# Substitutions in a minibinder directed at stage II sporulation protein R

The target was stage II sporulation protein R from Eubacteriales, or possibly one domain of it: MDQTKKVLCRVLMASLLVAAYFGKNCYIHRSYQEDIAKRVLRFHVLANSDSEEDQALKLKVRDAVGSYMAPKMKEASDVEDCERIVEENMQKITAAAEEVIREEGYDYTVTAQLGDVKFPVKTYGAYTFPAGTYEALNLVIGAGEGHNWWCVMYPNMCFSGEEYEVVDREAKEALEQALTPEEYASLMENKNYEVSFKYLTFLNKDR

The starting binder had 73 residues: MPEILADPAIRREVYRRLLQFLARFRAKFGRAPPMFERIARQLRAGEDVYEDDLDLLLYYLEGGDDYDPYFAR

Predicted structure:
């Protein structure tokens, strides 16, 4: 009896985890994610470790690459332009990251590449981007064992003005032009998903 | 720390599924993503896990053997 109850508890817990994850994916409109991913370019920086020092270094690398790339992103008219601009500047992006790392007193290597990476759900202003595979500029500092910083590079939500992760008018217009009306609307519908995801499991309802 | 992990039973089940995923991933690709190895250590130790790390982990656990060339290499 106790063994049977333990097995049933494990099956229930696994089912709840799968249901929570499935609810997240269903609510994000999985088919739209693949289409949205074709129209955007993402960006992430992977820290060497979770130490306070390595996390702070990650943000300084973000800032240096952001300062270098921000004026160039203004020249992108679509995601393909953004990809080309990144490819053409990959050596200088790497050099900007390496310079900051050495200035801060570290010897970490940096890997910079453009490729497909799975991203978590992320919200920027009124827009929630579903989890899934996106092409991204991927910066890995050292061992890459630390917490990531995640963003959208095209349309530019990373490097606008003095603030990160703010969706200004130009980014909103670019996003609206890059997506179909249905895809665009789906990013705004996901606000309820983000709130519901934190509380989808019945184990979280009482919090 | 993600609220879902506040329940120790949930934390243990996520850890168990993560270990199974890592074993299958290593069998298929020869290595495991360092980020997910870190999350496994954090779960085992009862340490905090970033919310977006957990979100990504749960996404991978649903996707099974799909790999990210960047993380798998």
């Amino acid at each position: 009896m106790d063994q049977t109850k333990k097995v049933l508890c494990r099956v229930l817990m696994a089912s709840l985890l799968v249901a929570a994850y499935f609810g997240k994916n269903c609510y994000i409109h999985r088919s739209y994610q693949e289409d949205i991913a074709k129209r955007v370019l993402r960006f992430h920086v992977l820290a060497n470790s979770d130490s306070e020092e390595d996390q702070a270094l990650k943000l300084k690398v973000r800032d240096a690459v952001g300062s270098y790339m921000a004026p160039k992103m203004k020249e992108a008219s679509d995601v393909e332009d953004c990809e080309r601009i990144v490819e053409e500047n990959m050596q200088k992006i790497t050099a900007a990251a390496e310079e900051v790392i050495r200035e801060e007193g570290y010897d970490y290597t940096v890997t910079a590449q453009l490729g497909d990476v799975k991203f978590p759900v992320k919200t920027y202003g009124a827009y929630t981007f579903p989890a899934g595979t996106y092409e991204a500029l991927n910066l890995v500092i050292g061992a890459g064992e630390g917490h990531n910083w995640w963003c959208v590079m095209y349309p530019n939500m990373c490097f606008s003005g003095e603030e990160y992760e703010v969706v200004d008018r130009e980014a909103k217009e670019a996003l609206e032009q890059a997506l179909t009306p249905e895809e665009y609307a789906s990013l705004m519908e996901n606000k309820n998903y983000e709130v519901s995801f934190k509380y989808l499991t019945f184990l979280n309802k009482d919090r | 720390m993600p609220e879902i992990l506040a329940d120790p039973a949930i934390r243990r089940e996520v850890y168990r599924r993560l270990l199974q995923f890592l074993a299958r991933f290593r069998a298929k690709f020869g290595r495991a993503p360092p980020m997910f190895e870190r999350i496994a250590r954090q779960l085992r130790a009862g340490e905090d896990v970033y919310e977006d790390d957990l979100d990504l982990l749960l996404y991978y656990l649903e996707g099974g053997d799909d790999y990210d060339p960047y993380f798998a290499r």

In the starting model, binder helix 3 lay against the target's Lys118, Phe119, Pro120, His147 and Trp150, and reached its helical Tyr21. Helix 2 met the target's Asp50, Glu145 and Gly146, while binder Tyr70 rested on strands bearing His44, Leu46, Val117 and Val140.

All structures and effects on binding were computed rather than measured. Each mutant was compared with the parent sequence, the best design up to that point. Substituted residues belong to the binder, and their contact partners to the target.

## Aspartate 55 to glutamine

Asp55, in helix 3, only grazed Tyr21, Pro120 and Val121. When glutamine was introduced, predicted binding improved, and the mutant became the parent sequence. Gln55 packed against Pro120 and hydrogen-bonded to the Val121 backbone, while the binder shifted and its Tyr59 left Ala131. The longer, neutral amide probably reached a backbone partner that aspartate could not.

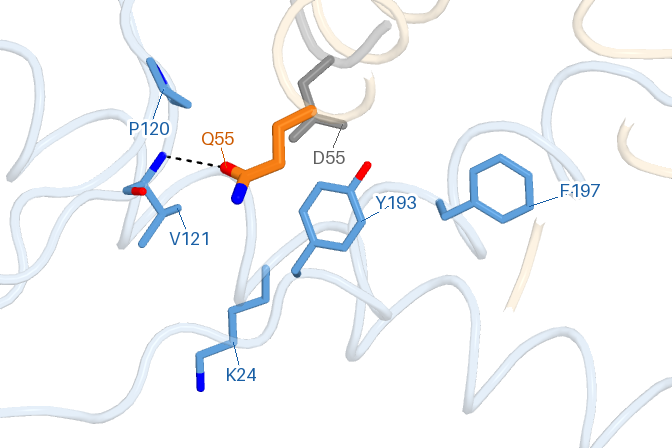
Aspartate 55 to glutamine near target Pro120 and Val121, with the old side chain gray, the new one orange and target residues blue. Dashes in these pictures mark polar contacts in a single prediction; the text counts only contacts that most of the models share.

## Leucine 56 to phenylalanine

Leu56, in helix 3, packed against Lys118, Phe119 and Trp150. For the phenylalanine substitution, predicted binding was much lower, and the parent was kept. The mutant could not be placed reliably on the target, suggesting that this hydrophobic niche had little room for a rigid ring.

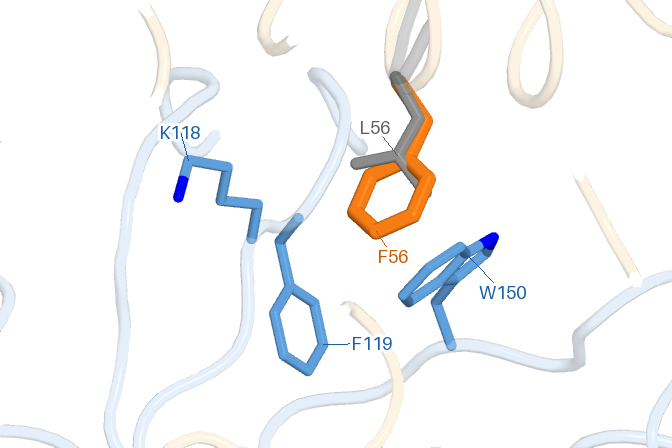
Leucine 56 to phenylalanine, overlaid on the parent pose, with target Lys118, Phe119 and Trp150.

## Leucine 58 to methionine

Leu58, in helix 3, had no stable target contact in the current parent. With methionine, the modelled interface became neither stronger nor weaker, so leucine stayed. Met58 lay against Tyr21 and Phe22, and a shift in pose brought binder Glu13 onto Val18, and binder Arg17 and Leu61 onto Phe22. These added contacts brought no evident advantage.

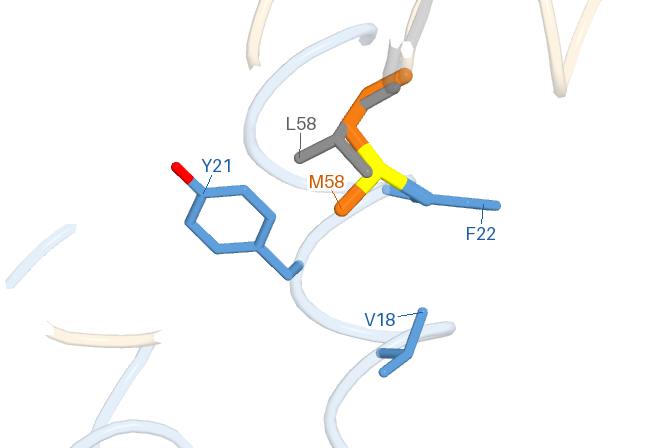
Leucine 58 to methionine near target Val18, Tyr21 and Phe22, with the parent overlaid on the mutant pose.

## Tyrosine 50 to threonine and aspartate 52 to serine

Tyr50, in a loop, rested on His147. Asp52, in helix 3, packed against Pro120 and His147, formed a salt bridge with Lys122, and hydrogen-bonded to His147 and Trp150. The binder bearing both substitutions was predicted to engage the target far less tightly than the parent and was discarded. No dependable pose emerged. Losing the carboxylate's polar network was a plausible cause, although the loss of the tyrosine ring could also have mattered.

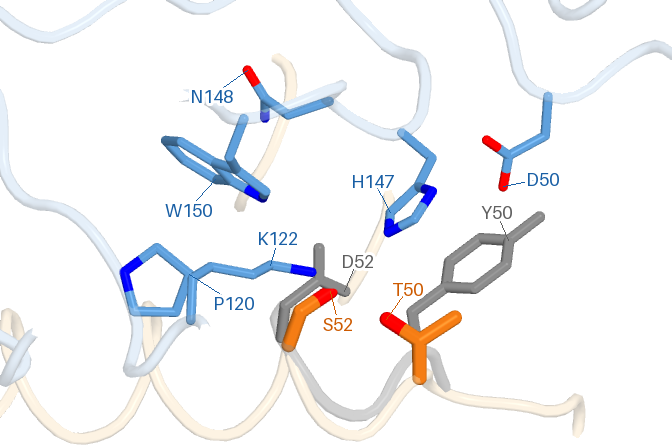
Tyrosine 50 to threonine and aspartate 52 to serine, overlaid on the parent pose, near target Lys122, His147 and Trp150.

## Arginine 17 to proline and glutamate 51 to glutamine

Neither Arg17, in helix 1, nor Glu51, in helix 3, contacted the target consistently. The double mutant performed far worse than the parent in the predictions and was dropped. Its placement was uncertain. Proline lacks the backbone hydrogen-bond donor that a helix needs and may have disturbed the fold, but its effect was not isolated.

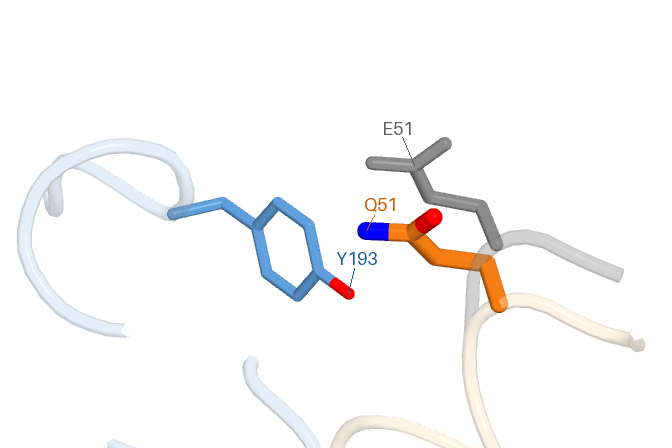
Glutamate 51 to glutamine, overlaid on the parent pose, with target Tyr193.

## Valine 14 to alanine and leucine 58 to valine

Val14, in helix 1, and Leu58 both lacked stable target contacts. When the two substitutions were introduced, predicted binding weakened, and neither was retained. Val58 touched Phe22 and Ala14 made no lasting contact, but the pose shifted and binder Arg38 lost its packing against the target's Asp50, Glu145 and Gly146. The smaller side chains may have altered how the binder's helices sat together.

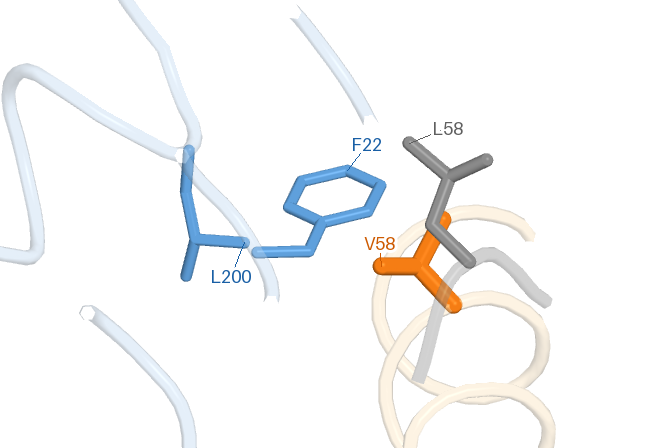
Leucine 58 to valine near target Phe22 and Leu200, with the parent overlaid on the mutant pose.

## Tyrosine 59 to leucine and glutamate 62 to tyrosine

In helix 3, Tyr59 packed against Lys118 and Gly132, whereas Glu62 had no regular partner. For this pair of substitutions, predicted binding was higher, and both were carried forward. Leu59 contacted Phe22, Lys118 and Ala131. Tyr62 covered Val18, Ala19 and Phe22 and hydrogen-bonded to the Ala19 backbone. Elsewhere, binder Leu54, Gln55 and Pro69 gained contacts with Tyr21, Cys26 and Val117, respectively. The nonpolar face of the target helix probably suited a ring better than a carboxylate, though either substitution could have contributed.

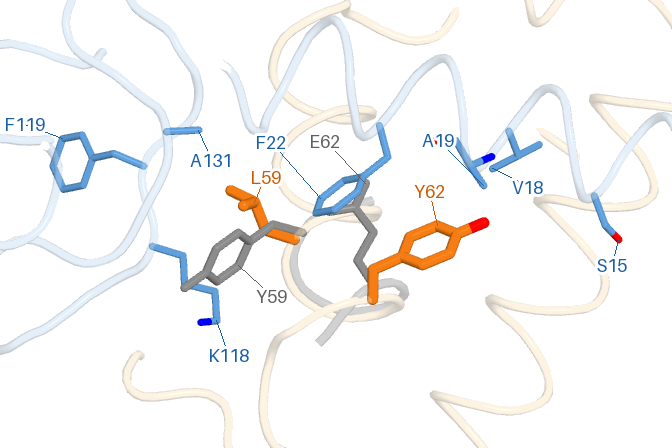
Tyrosine 59 to leucine and glutamate 62 to tyrosine near target Val18, Ala19, Phe22 and Lys118, with the parent overlaid on the mutant pose.

## Tyrosine 50 to glutamate and leucine 56 to isoleucine

Tyr50 lay on His147, and Leu56 on Lys118 and Trp150. Under these substitutions, the modelled interface became much weaker, and the parent stood. Glu50 packed against and hydrogen-bonded to His147, and Ile56 added Phe119 and Pro120 to leucine's contacts. However, binder Asp52 lost its hold on His147, and binder Arg38 its packing on target Asp50. The new contacts apparently failed to compensate for those displaced.

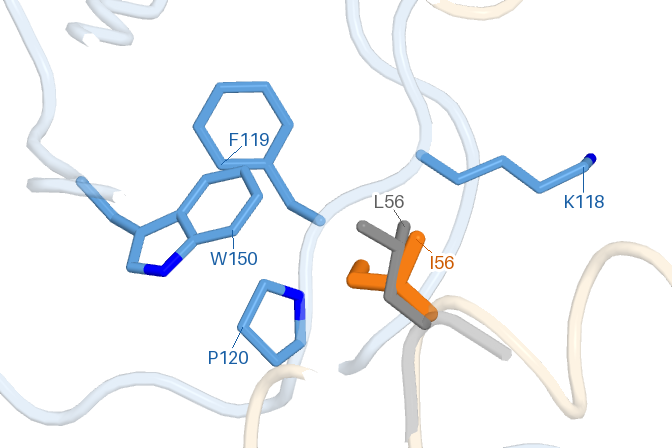
Leucine 56 to isoleucine with target Lys118, Phe119, Pro120 and Trp150.

## Arginine 41 to proline and leucine 54 to valine

Arg41, in helix 2, formed a salt bridge with Glu145, and Leu54, in helix 3, packed against Tyr21. The binder bearing both substitutions was expected to engage the target far less tightly, so it was set aside. Neither new residue kept a target contact, and binder Leu59 and Tyr62 lost Ala131 and Ala19, respectively. The missing charge, a proline within a helix and valine's shorter reach were all possible causes.

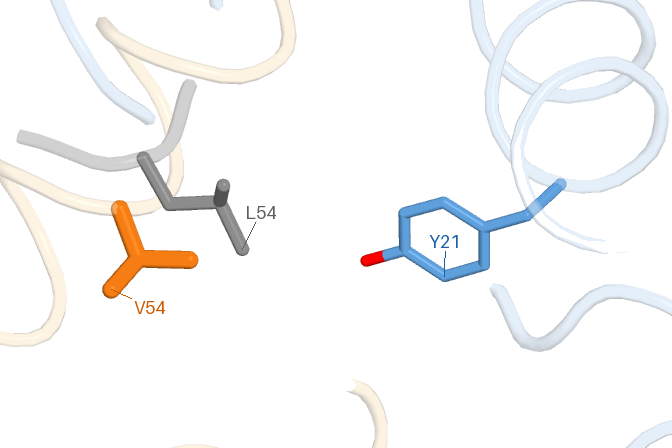
Leucine 54 to valine beside target Tyr21.

## Proline 8 to glutamine and aspartate 53 to asparagine

Pro8, in helix 1, had no consistent partner, and Asp53, in helix 3, only brushed His147. Against the target, this mutant was predicted to perform far worse than the parent, which was retained. No reliable complex was obtained, and the sparse original contacts did not explain why.

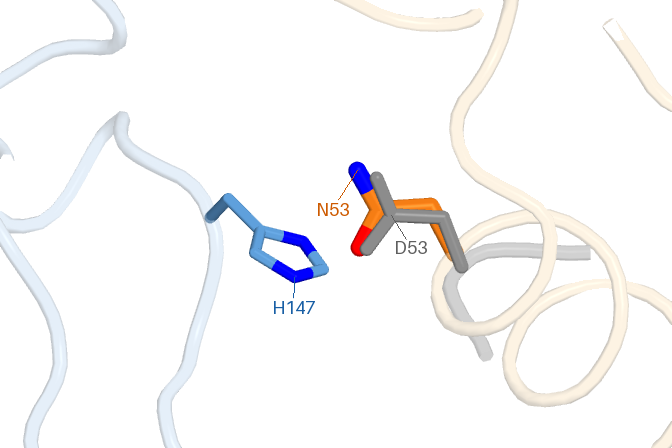
Aspartate 53 to asparagine beside target His147.

## Tyrosine 50 to glutamine and leucine 56 to phenylalanine

Tyr50 still rested on His147, and Leu56 on Lys118 and Trp150. When these substitutions were introduced, predicted binding weakened sharply, and both were rejected. The binding pose was unresolved. Phenylalanine alone had done the same in an earlier parent, so the result said little about Gln50.

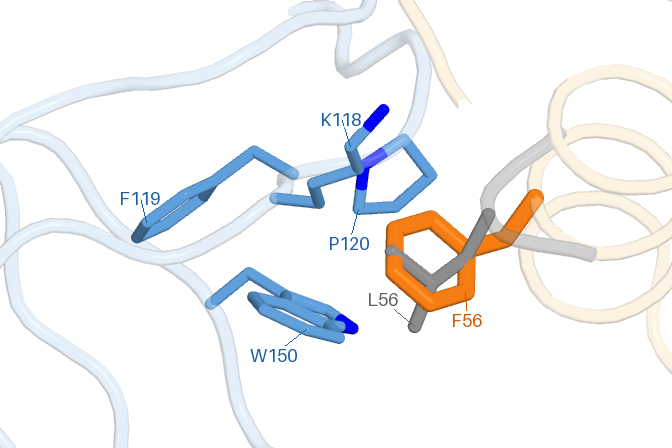
Leucine 56 to phenylalanine with target Lys118, Phe119, Pro120 and Trp150.

## Methionine 35 to phenylalanine

Met35, in helix 2, lightly touched Leu46, Gly144, Glu145, Gly146 and Asn148. For phenylalanine, computed binding was much lower, and methionine remained. Phe35 found no stable partner. Binder Phe71 gained Leu46, but binder Asp52 lost its packing on His147, Tyr62 its hydrogen bond to Ala19, and Pro69 its contact with Val117. A bulky ring unable to hydrogen-bond probably fitted poorly against this glycine-rich stretch.

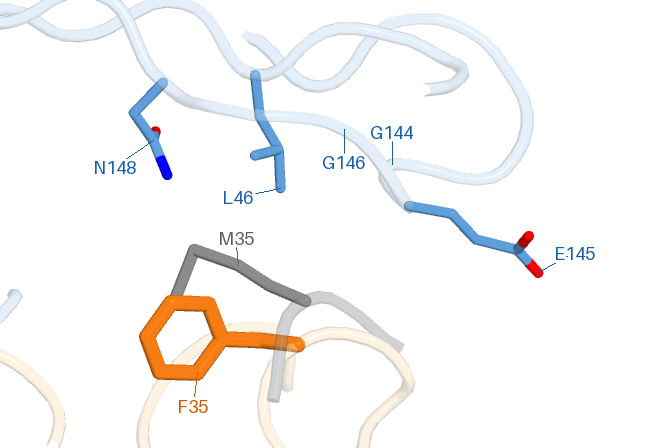
Methionine 35 to phenylalanine near target Leu46, Gly144, Gly146 and Asn148.

## Aspartate 7 to tryptophan and aspartate 52 to glutamine

Asp7, in a loop, made no lasting contact, whereas Asp52 engaged Pro120, Lys122, His147 and Trp150. With both replaced, the interface was predicted to become far weaker, and the mutant was not kept. It had no well-defined pose. A longer, uncharged amide may not have reproduced the bonding of Asp52, although Trp7 could not be excluded as a cause.

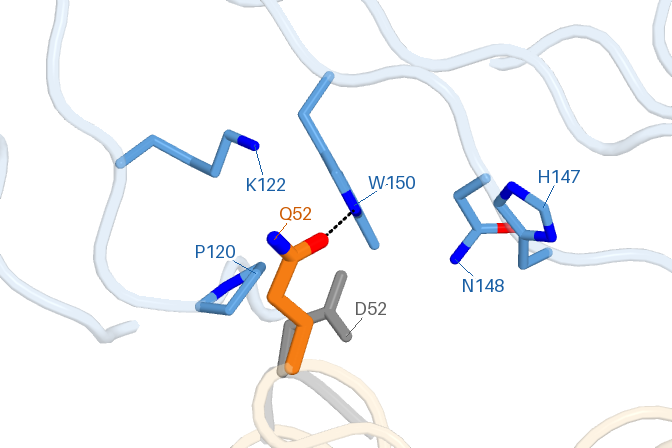
Aspartate 52 to glutamine near target Lys122, His147 and Trp150.

## Alanine 9 to glutamate and aspartate 52 to alanine

Ala9, in helix 1, grazed the target's Ala14, and Asp52 held its polar network with Lys122, His147 and Trp150. The binder bearing these substitutions was predicted to engage the target much less tightly and was discarded. Again, no trustworthy pose was found. Alanine's side chain could make none of aspartate's polar bonds, consistent with a need for Asp52, although that residue was never changed alone.

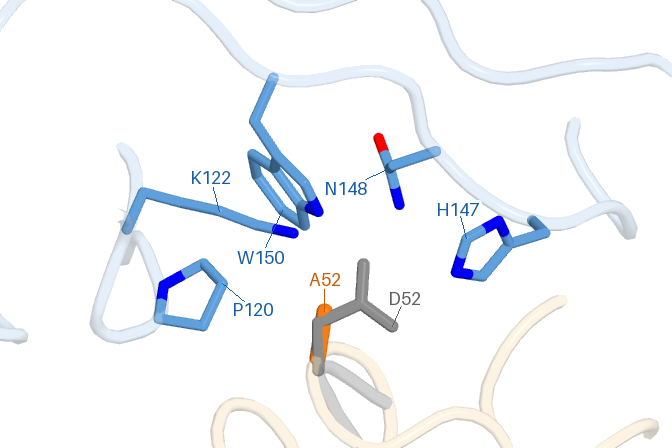
Aspartate 52 to alanine, overlaid on the parent pose, near target Lys122, His147 and Trp150.

## Methionine 35 to glutamine and aspartate 53 to glutamate

Met35 sat loosely beside Leu46, Gly144 to Gly146 and Asn148, and Asp53 just reached His147. This mutant performed better than the parent in the predictions and replaced it. Gln35 packed against Leu46 and hydrogen-bonded to Asn148 and the Gly146 backbone, while its own backbone bonded to that of Gly144. Glu53 packed against His147. The gain came despite binder Asp52 losing its salt bridge to Lys122, and binder Tyr70 leaving His44 and Val117. A slender amide probably suited the exposed backbone, and the longer acid reached further, but their contributions were not separable.

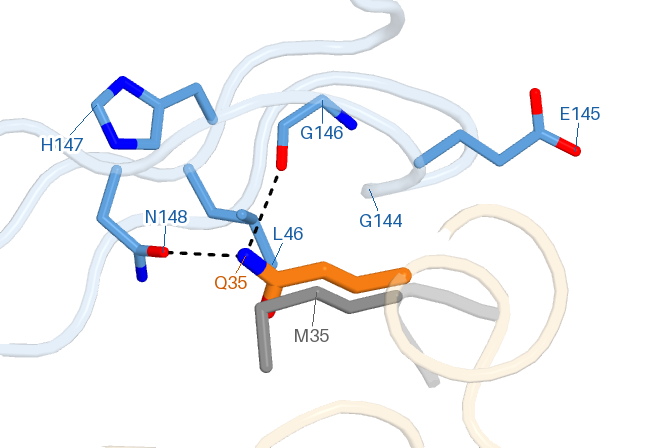
Methionine 35 to glutamine near target Leu46, Gly144, Gly146 and Asn148.

## Isoleucine 4 to glutamate

Ile4, in the N-terminal loop, packed against Tyr21. When glutamate was introduced, predicted binding weakened greatly, and isoleucine was kept. Glu4 lay against Thr201 instead. Binder Glu51 lost its hydrogen bond to Tyr21, and binder Gln55 and Tyr62 left Cys26 and Ala19, respectively. A charge beside this nonpolar surface probably loosened the binder's hold along the target helix.

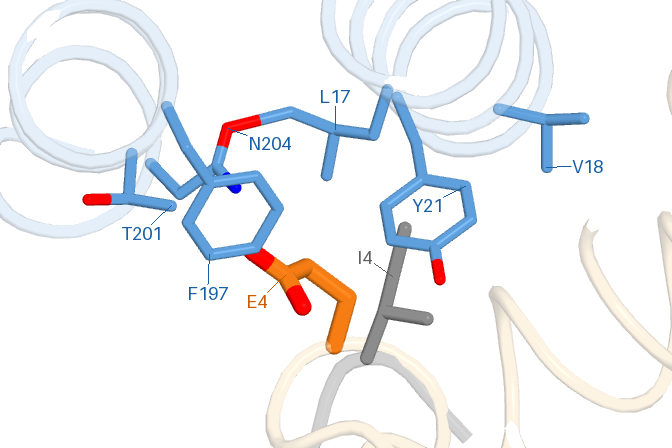
Isoleucine 4 to glutamate near target Leu17, Val18, Tyr21 and Thr201.

## Aspartate 68 to asparagine

Asp68, in the C-terminal loop, had no stable target contact. For asparagine, predicted binding was higher, and the substitution was adopted. Asn68 hydrogen-bonded to the Asp116 backbone. Binder Tyr70 gained packing on His44 and Val140 and a hydrogen bond to Asn148, although binder Leu59 left Phe22. Replacing a negative charge with a hydrogen-bond donor near an acidic target residue probably helped the loop settle.

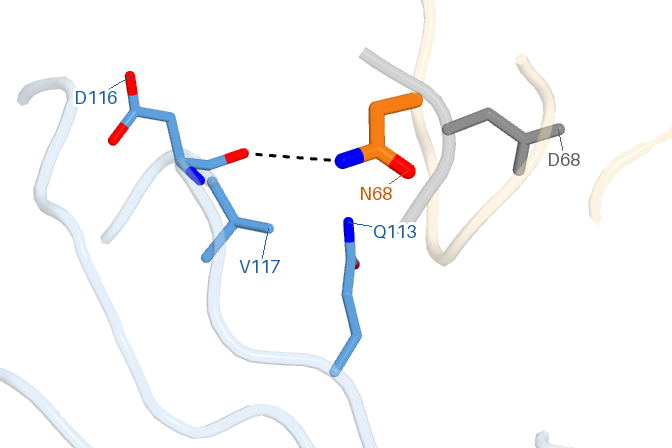
Aspartate 68 to asparagine near target Gln113, Asp116 and Val117.

## The resulting design

This last mutant was the best overall, carrying Gln35, Glu53, Gln55, Leu59, Tyr62 and Asn68. It was predicted to bind far better than the starting design, with a confidently modelled interface.

Its sequence was: MPEILADPAIRREVYRRLLQFLARFRAKFGRAPPQFERIARQLRAGEDVYEDELQLLLLYLYGGDDYNPYFAR

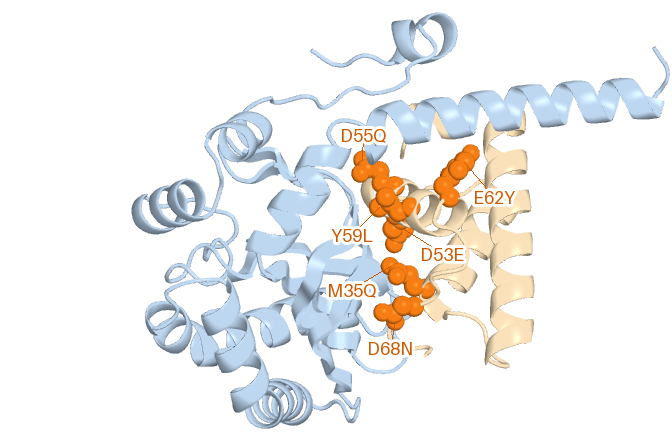
The final complex, with the target pale blue, the binder pale orange and side chains that differ from the start shown as orange spheres.

## What the target favored in a binder

At the center of the site, the predictions favored Asp52 hydrogen-bonded to target His147 and Trp150, with binder Tyr50 and Glu53 also against His147, and Leu56 against Lys118 and Trp150. Around this core, they favored neutral amides at binder positions 55 and 68, and at 35 in combination with Glu53, each bonding to exposed target backbone.

The target helix bearing Val18, Tyr21 and Phe22 was best matched by hydrophobic side chains: binder Ile4, Leu54, Leu58 (or methionine) and Tyr62, the last introduced with Leu59. Binder Arg38 and Arg41 complemented the target's acidic Asp50 and Glu145, while binder Tyr70 and Phe71 covered the strands around Val140.

The clearest changes to avoid were phenylalanine at binder position 35 or 56 and glutamate at position 4. With less certainty, because they came only in pairs, the predictions also disfavored replacing Tyr50 or Asp52, shortening Leu54 or Leu58 to valine, and putting proline at helical position 17 or 41.